Substitutions in a nanobody against a Fido domain-containing protein

Our target is a Fido domain-containing protein from Deinococci.

The target sequence: MTFFWKVAALGYLIIQNHGFSDANKRTALLAMETTLQWNGQYPKWSQETKTLTMKLVGAGHLSLEGLRFALLAACGYNVDQYDDLKEL

The starting nanobody, numbered sequentially along the chain: QVQLVESGGGLVQAGGSLRLSCAASGYTSSIFIMGWFRQAPGKEREGVAAMESRGSSALYADSVKGRFTISRDKGKNTVYLQMDSLKPEDTATYYCAALSRGYGYYLFAQWGQGTQVTVSS

Modelled complex:
């Protein structure tokens, strides 16, 4: 499982395993953003965008793959052309 | 940017049907996911249905499965919510929402202004 898959899985599991609440959404966001930052990835997304993304995850309406693509996009990657083999 | 405009809300008797539309304009090729949320008075906004642009799968809240169908047009810039077998508890303001990528901030959330659905008993 490559880096962005692991970050998406981390956020997804926090939401799915601990129920849907504001605290769980904030914890999942913190975990994902902290992991991204420690690995040199600095997402550019507003609070409104973070909120909608996590609402979709919590509602079961954004897949794990969808969350990975959202994280890639937030970090400035072209998700249509992203090469998993070059991901570090 | 992407702009979202909902339509199709209204008053309907229980057991009836409505079809909501959400038209996206602007940089619509950048949309990852479009979907519907609803909010009843005194409650939090909850997810109803969504479609990811990269897949064919529609995802639904358990409370609406088998009654609501999300679909999209050929150009994929309008999504529809067909609501059948409506119940009074479906009464809410329905909001269209999208996640898209763009310039500047690389990922954007957009919300429509909402459309009212009222189901009378």
């Amino acid at each position: 499982m490559t880096f962005f898959w692991k970050v998406a899985a981390l956020g997804y599991l926090i939401i799915q395993n601990h129920g849907f609440s504001d605290a769980n959404k904030r914890t999942a966001l913190l975990a994902m953003e902290t992991t991204l930052q420690w690995n040199g990835q600095y997402p550019k997304w507003s609070q409104e965008t973070k909120t909608l993304t996590m609402k979709l995850v919590g509602a079961g309406h954004l897949s794990l793959e969808g969350l990975r693509f959202a994280l890639l996009a937030a970090c400035g990657y072209n998700v249509d052309q992203y090469d998993d083999l070059k991901e570090l | 940017q992407v702009q979202l405009v909902e339509s199709g809300g209204g008053l309907v008797q229980a057991g009836g049907s409505l079809r909501l539309s959400c038209a996206a304009s602007g940089y619509t090729s950048s949309i990852f996911i479009m979907g519907w949320f609803r909010q009843a008075p005194g409650k939090e906004r909850e997810g109803v249905a969504a479609m990811e642009s990269r897949g064919s799968s529609a995802l639904y809240a358990d409370s609406v499965k088998g009654r609501f169908t999300i679909s999209r047009d050929k150009g994929k810039n309008t999504v529809y919510l067909q609501m059948d077998s409506l119940k009074p508890e479906d009464t809410a303001t329905y909001y269209c929402a999208a996640l898209s990528r763009g310039y500047g901030y690389y990922l954007f959330a957009q919300w429509g202004q909402g459309t009212q659905v009222t189901v009378s008993s």

Every structure and outcome here comes from computation, and none from experiment.

Let's talk about alanine in place of Leu107, in the binder's CDR3. It is predicted to hurt binding badly. The leucine nestles against the target's Trp45, Thr49, Ala70 and Ala74, while its backbone hydrogen bonds to Thr49. The mutant has no reliable pose, but a methyl group probably leaves this largely hydrophobic pocket underfilled.

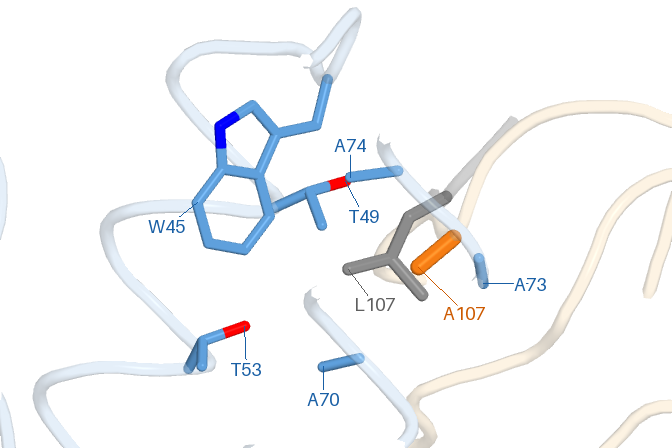
Alanine (orange) replaces the binder's Leu107 (gray), with target residues in blue, including Trp45, Thr49, Ala70 and Ala74. In every panel, a dashed line is a polar contact in that particular model; the text follows the consensus of the predictions, so the two can differ.

Benchmarked against the current lead, still our starting design, the mutant with leucine in place of Tyr105 ranks about equally for predicted binding. This CDR3 position trades contact with the target's Lys44 and Trp45 for contact with Gly76. The binder's Phe32 also leaves target Phe69, and its Arg54 loses a salt bridge to Asp80, apparently at little net cost.

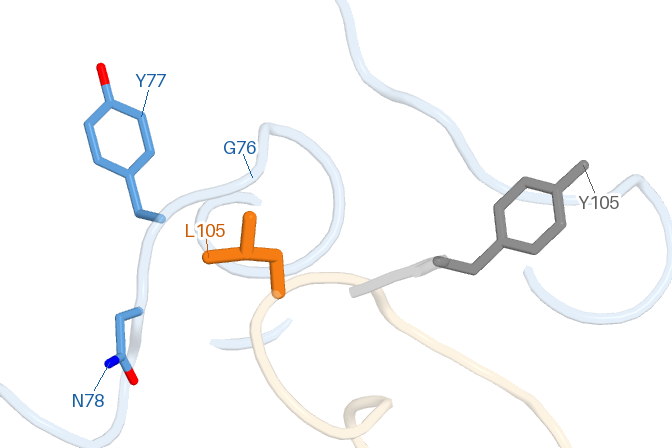
Leucine replaces Tyr105 near the target's Gly76, Tyr77 and Asn78, with the old binder laid onto the new pose.

With tyrosine in place of Arg54 and glutamine in place of Leu107, the nanobody is expected to bind far more weakly. Arg54, in CDR2, lies against the target's Phe69 and pairs with Asp80. The mutant cannot be placed with confidence. A polar amide in the leucine's pocket is a plausible cause, though we cannot separate the two substitutions.

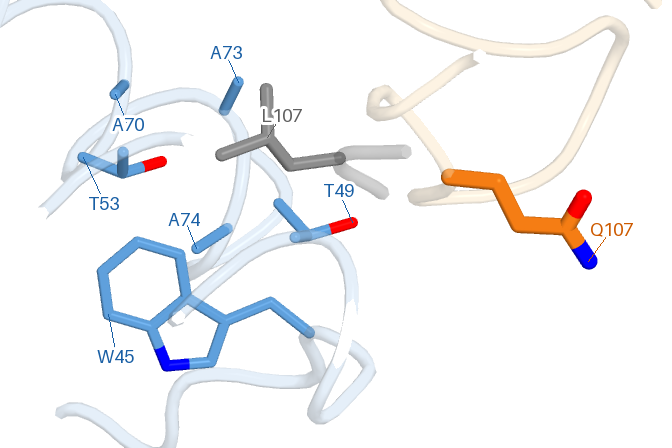
Glutamine replaces Leu107 among the target's Trp45, Thr49, Ala70 and Ala74.

The mutant with serine in place of Arg54 and aspartate in place of Leu107 is a far weaker predicted binder than the current lead. Again, no dependable pose emerges. Burying a carboxylate beside the target's Trp45 and Ala70 would be costly, and that possibility obscures whatever the serine does.

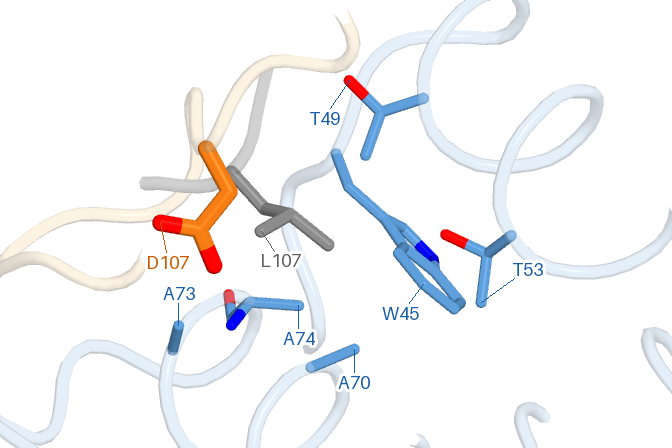
Aspartate replaces Leu107 beside the target's Trp45, Thr49, Ala70 and Ala74.

Judged against the current lead, proline in place of Tyr105 confers essentially no change in predicted binding. Proline only grazes the target's Lys44 and Trp45, where tyrosine rests against them. Elsewhere, the backbone of binder Val48 gains a hydrogen bond to target His61, and binder Phe32 leaves Phe69. The aromatic ring at 105 looks dispensable.

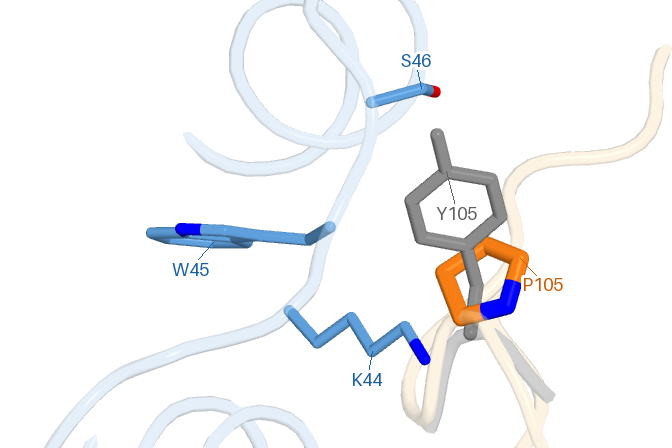
Proline replaces Tyr105 near the target's Lys44, Trp45 and Ser46.

Let's talk about phenylalanine in place of Leu107. It sharply reduces predicted binding. The leucine's fit against the target's Trp45, Thr49, Ala70 and Ala74 gives way to an uncertain pose. Since smaller, polar and now larger replacements all fare poorly, I infer that this pocket selects for shape as well as hydrophobicity.

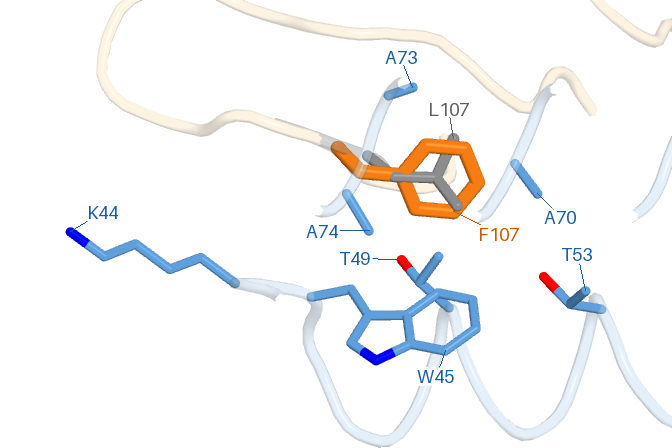
Phenylalanine replaces Leu107 among the target's Lys44, Trp45, Thr49, Ala70 and Ala74.

Set beside the current lead, the mutant with proline in place of Phe108 ranks far lower for predicted binding. This CDR3 phenylalanine merely brushes the target's Thr49, and the mutant yields no trustworthy pose, so contacts don't explain the loss. Perhaps proline distorts the backbone between the binder's Leu107 and Ala109, both of which hydrogen bond to Thr49.

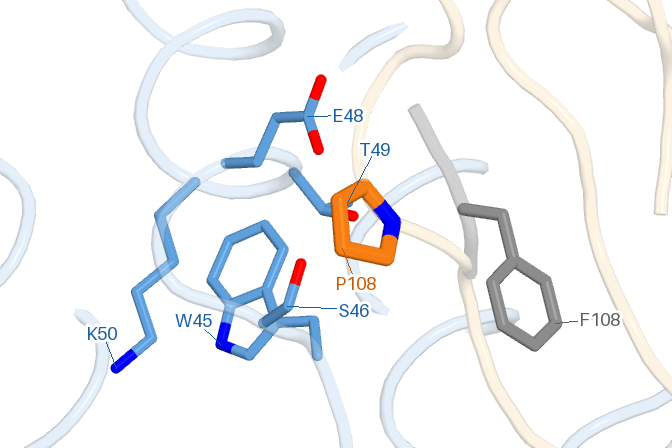
Proline replaces Phe108 near the target's Trp45, Glu48 and Thr49, with the mutant laid onto the earlier design's pose.

With aspartate in place of Phe32, in CDR1, modelled binding is much weaker. The phenylalanine covers a hydrophobic patch formed by the target's Phe69, Ala73 and Val79. We get no convincing pose for the mutant, presumably because a charged group gives up water here and receives little in return.

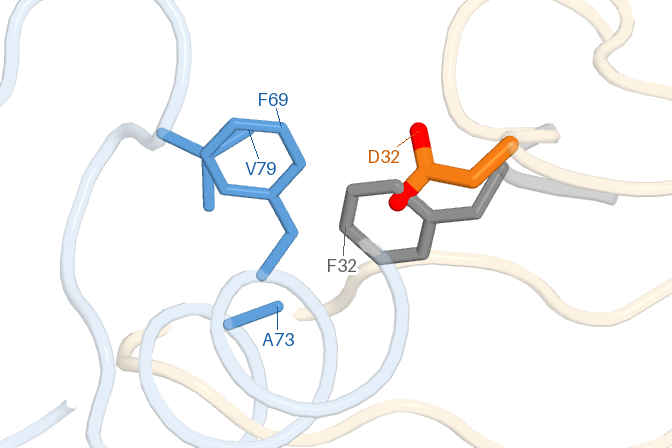
Aspartate replaces Phe32 by the target's Phe69, Ala73 and Val79, with the mutant laid onto the earlier design's pose.

The mutant with arginine in place of Glu52, in CDR2, is a weaker predicted binder than the current lead. Glutamate touches the target's Leu62 and hydrogen bonds to both the backbone and side chain of Ser63. Arginine lies against Phe69 instead, and the pose shifts, taking binder Ile33 off Leu56 and Leu62 and onto Phe69. The hydrogen bonds to Ser63 may help hold the nanobody in register.

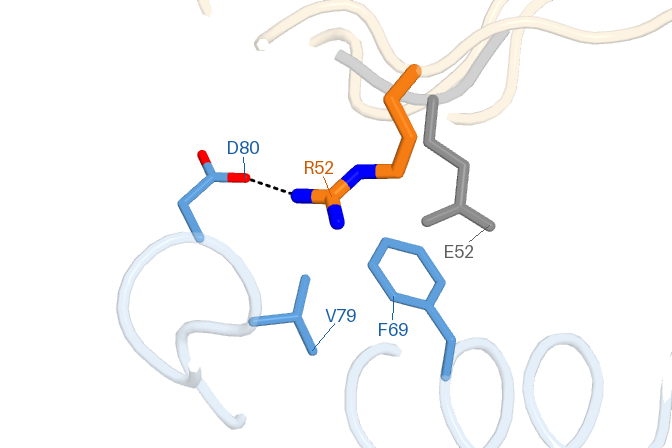
Arginine replaces Glu52 near the target's Phe69, Val79 and Asp80, with the old binder laid onto the new pose.

Relative to the current lead, glutamine in place of Ile33 confers diminished predicted binding. This CDR1 isoleucine touches the target's Leu56 and Leu62. Glutamine keeps Leu56 and hydrogen bonds to the backbone of His61, but loses Leu62, while the binder's Leu99 and Ala109 lose contact with Thr53 and Glu48, respectively. The new hydrogen bond seemingly does not repay putting a polar group between leucines.

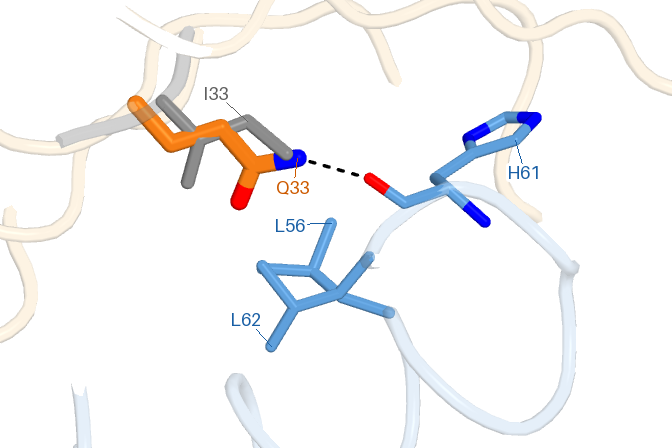
Glutamine replaces Ile33 beside the target's Leu56, His61 and Leu62.

Let's talk about methionine in place of Leu99 together with tryptophan in place of Tyr106, both in CDR3. The pair is predicted to hurt binding. Methionine retains the target's Leu52 and Thr53 but loses Leu56. Tryptophan preserves the tyrosine's backbone hydrogen bond with target Lys44 and its contacts with Lys44, Ala74, Cys75 and Gly76. The lost leucine contact is a suspect, but neither substitution is tested alone.

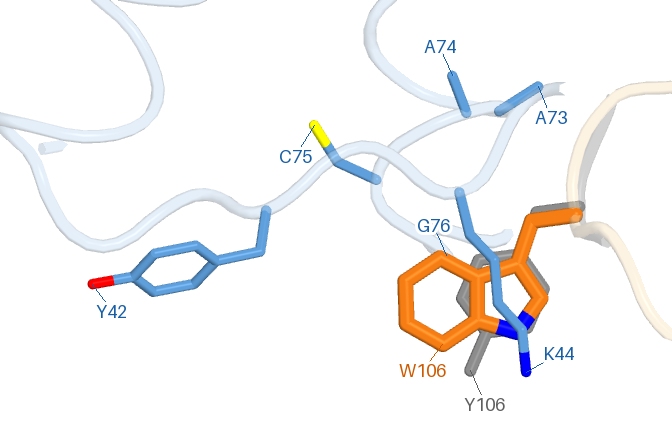
Tryptophan replaces Tyr106 near the target's Lys44, Ala74, Cys75 and Gly76.

Benchmarked against the current lead, the mutant with isoleucine in place of Phe32 ranks higher for predicted binding. Isoleucine keeps the target's Phe69 and exchanges Ala73 and Val79 for Ala70. Unlike aspartate, it remains hydrophobic, and its branched shape may sit better against this helix. Binder Arg101 gains packing against target Asn78, while binder Arg54 loses its salt bridge to Asp80, which thus appears nonessential. This mutant becomes the current lead.

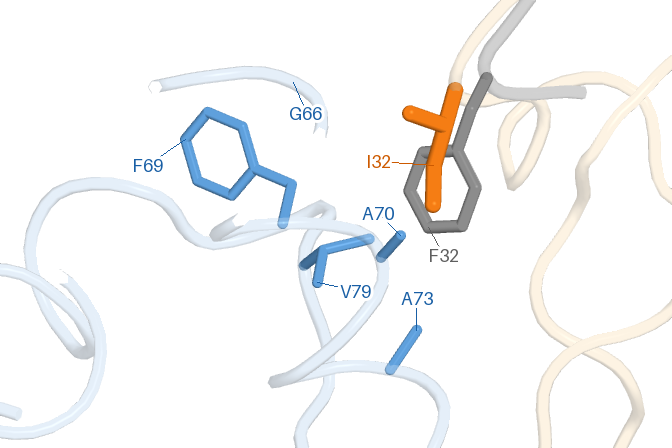
Isoleucine replaces Phe32 among the target's Phe69, Ala70, Ala73 and Val79.

With valine in place of Ile33, the nanobody is expected to bind more strongly. Valine stays against the target's Leu62 and gives up Leu56, so the contacts alone don't explain the gain. Recalling the glutamine, we might infer that a compact, nonpolar side chain fits best. The current lead now carries Ile32 and Val33.

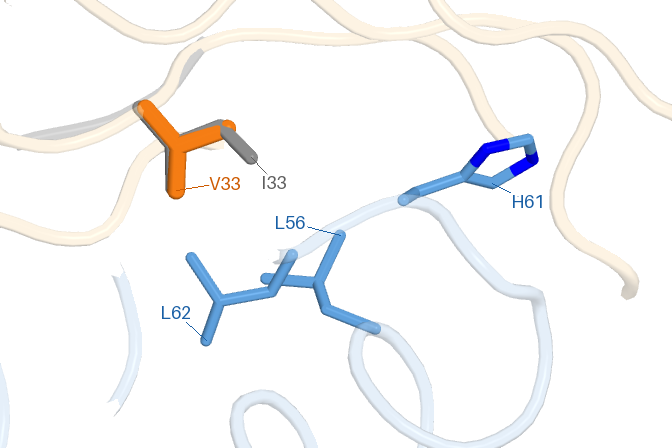
Valine replaces Ile33 near the target's Leu56, His61 and Leu62.

The mutant with arginine in place of Ser57, in CDR2, is about level with the current lead in predicted binding. Serine makes no lasting contact, whereas arginine reaches the target's Ser63. A flexible side chain touching the edge of the interface probably adds little, and we keep the serine.

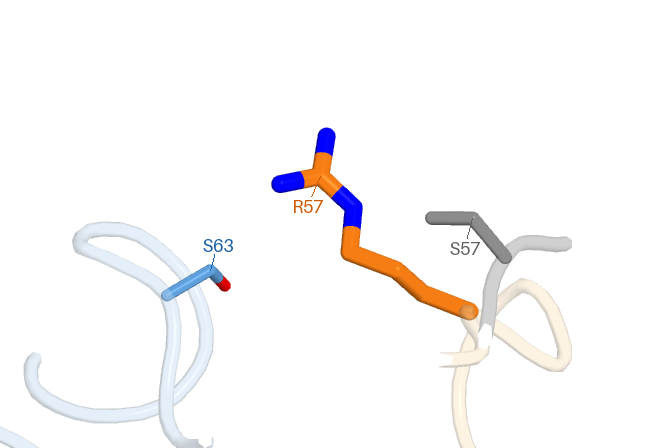
Arginine replaces Ser57 near the target's Ser63.

Judged against the current lead, threonine in place of Glu52 confers greatly diminished predicted binding. The hydrogen bonds to the target's Ser63 disappear, threonine finds no steady partner, and binder Ile32 comes away from Phe69 and Ala70. Taken with the arginine result, this suggests that the position needs glutamate's combination of reach and hydrogen bond acceptors.

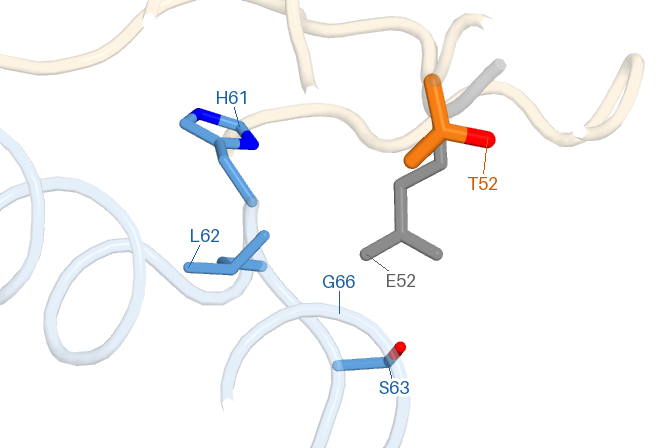
Threonine replaces Glu52 near the target's His61, Leu62 and Ser63.

Let's talk about phenylalanine in place of Ile32, along with asparagine in place of Val33. Together they hurt predicted binding severely. The restored phenylalanine touches the target's Ala73 and Val79 rather than Phe69 and Ala70. Asparagine contacts Leu56 and Leu62 and, like glutamine earlier, hydrogen bonds to the His61 backbone. Either substitution could contribute, since one undoes a gain and the other puts an amide among leucines.

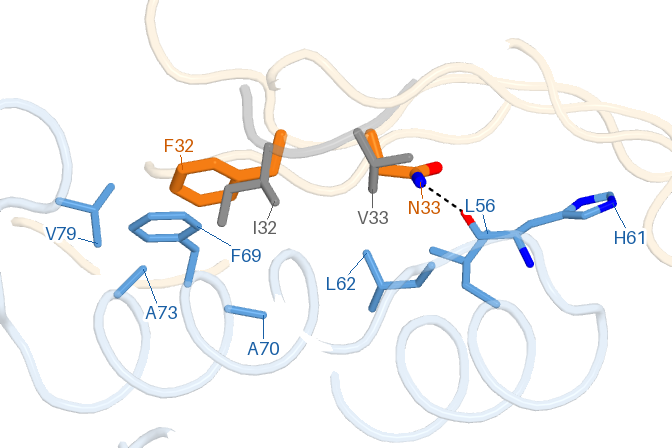
Phenylalanine replaces Ile32 and asparagine replaces Val33, near the target's Leu56, His61, Leu62, Phe69, Ala73 and Val79.

Compared with the current lead, the mutant with leucine in place of Ala109, in CDR3, ranks far lower for predicted binding. Leucine still touches the target's Glu48 and Leu52, but loses the alanine's packing and backbone hydrogen bond with Thr49. The binder's Ala97 and Leu99 also leave Leu52, and its Phe37 leaves Lys55. The extra bulk probably props the nanobody away from this helix.

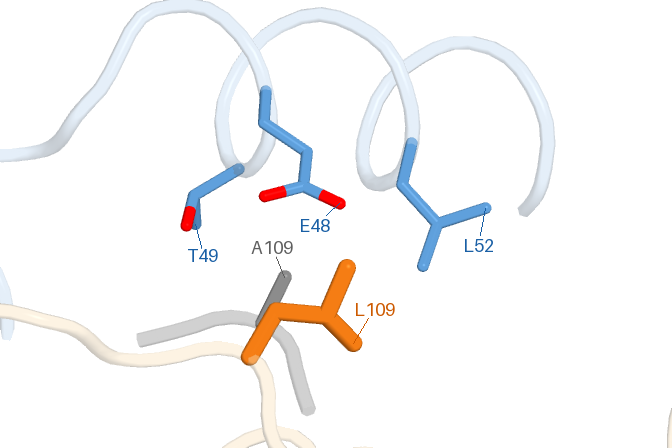
Leucine replaces Ala109 beside the target's Glu48, Thr49 and Leu52.

With phenylalanine in place of Leu107, this time alongside Ile32 and Val33, modelled binding is far weaker. Here we do have a pose, and the ring touches the same target residues as leucine: Trp45, Thr49, Ala70, Ala73 and Ala74. Only the neighboring binder Tyr106 loses a contact, with Lys44. That hardly explains so large a drop, but touching the same residues need not mean fitting them equally well.

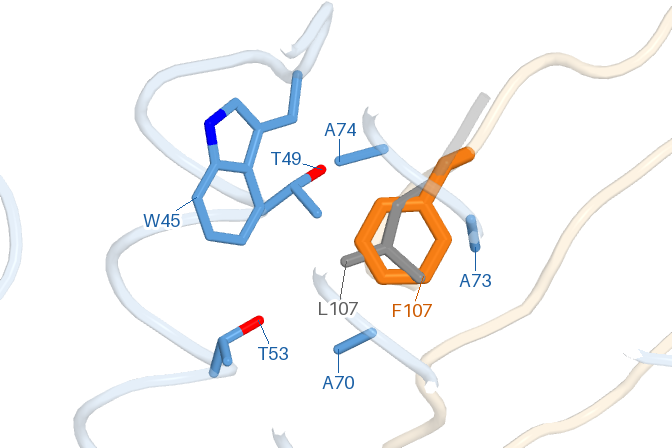
Phenylalanine replaces Leu107 against the target's Trp45, Thr49, Ala70, Ala73 and Ala74.

The mutant with arginine in place of Tyr105 and glutamate in place of Tyr106 is a stronger predicted binder than the current lead. Tyr105 has no persistent contact in the lead, whereas arginine rests on the target's Gly76. Glutamate, like the tyrosine it replaces, lies against target Lys44. Their opposite charges may help, although no salt bridge is seen, and neither substitution can take the credit alone. We carry both forward.

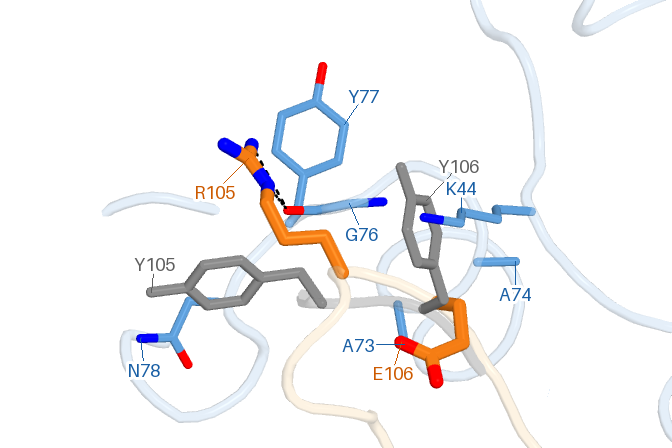
Arginine replaces Tyr105 and glutamate replaces Tyr106, near the target's Lys44, Ala74, Gly76 and Asn78.

That gives us our best design overall, with Ile32, Val33, Arg105 and Glu106. Its modelled interface is confident, and its predicted binding is far better than that of the starting nanobody.

The final sequence: QVQLVESGGGLVQAGGSLRLSCAASGYTSSIIVMGWFRQAPGKEREGVAAMESRGSSALYADSVKGRFTISRDKGKNTVYLQMDSLKPEDTATYYCAALSRGYGRELFAQWGQGTQVTVSS

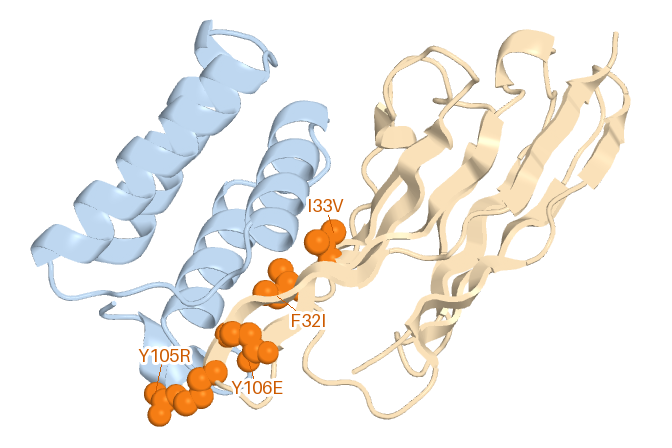
The whole final complex, with the target in pale blue, the binder in pale orange and side chains that differ from the start as orange spheres.

So what does this target want? The predictions favor closely fitted hydrophobic side chains. They favor leucine at binder position 107, in the pocket formed by the target's Trp45, Thr49, Ala70 and Ala74, and a small residue at 109, where alanine lets the backbone hydrogen bond to Thr49. In CDR1 they favor isoleucine at 32, against target Phe69 and Ala70, and valine at 33, against Leu62. The binder's Phe37, Ala97, Leu99 and Trp111 also gather around target Leu52, though none is tested on its own.

Among polar contacts, the predictions favor keeping binder Glu52 hydrogen bonded to target Ser63. There is more freedom at binder positions 57 and 105, and Arg105 with Glu106 is favored as a pair, beside the target's Gly76 and Lys44.

They argue against shrinking, enlarging or adding polarity to binder residue 107, against proline at 108 and bulk at 109, and against a carboxylate at 32 or an amide at 33. On this surface, preserving a snug fit appears to matter more than adding another contact.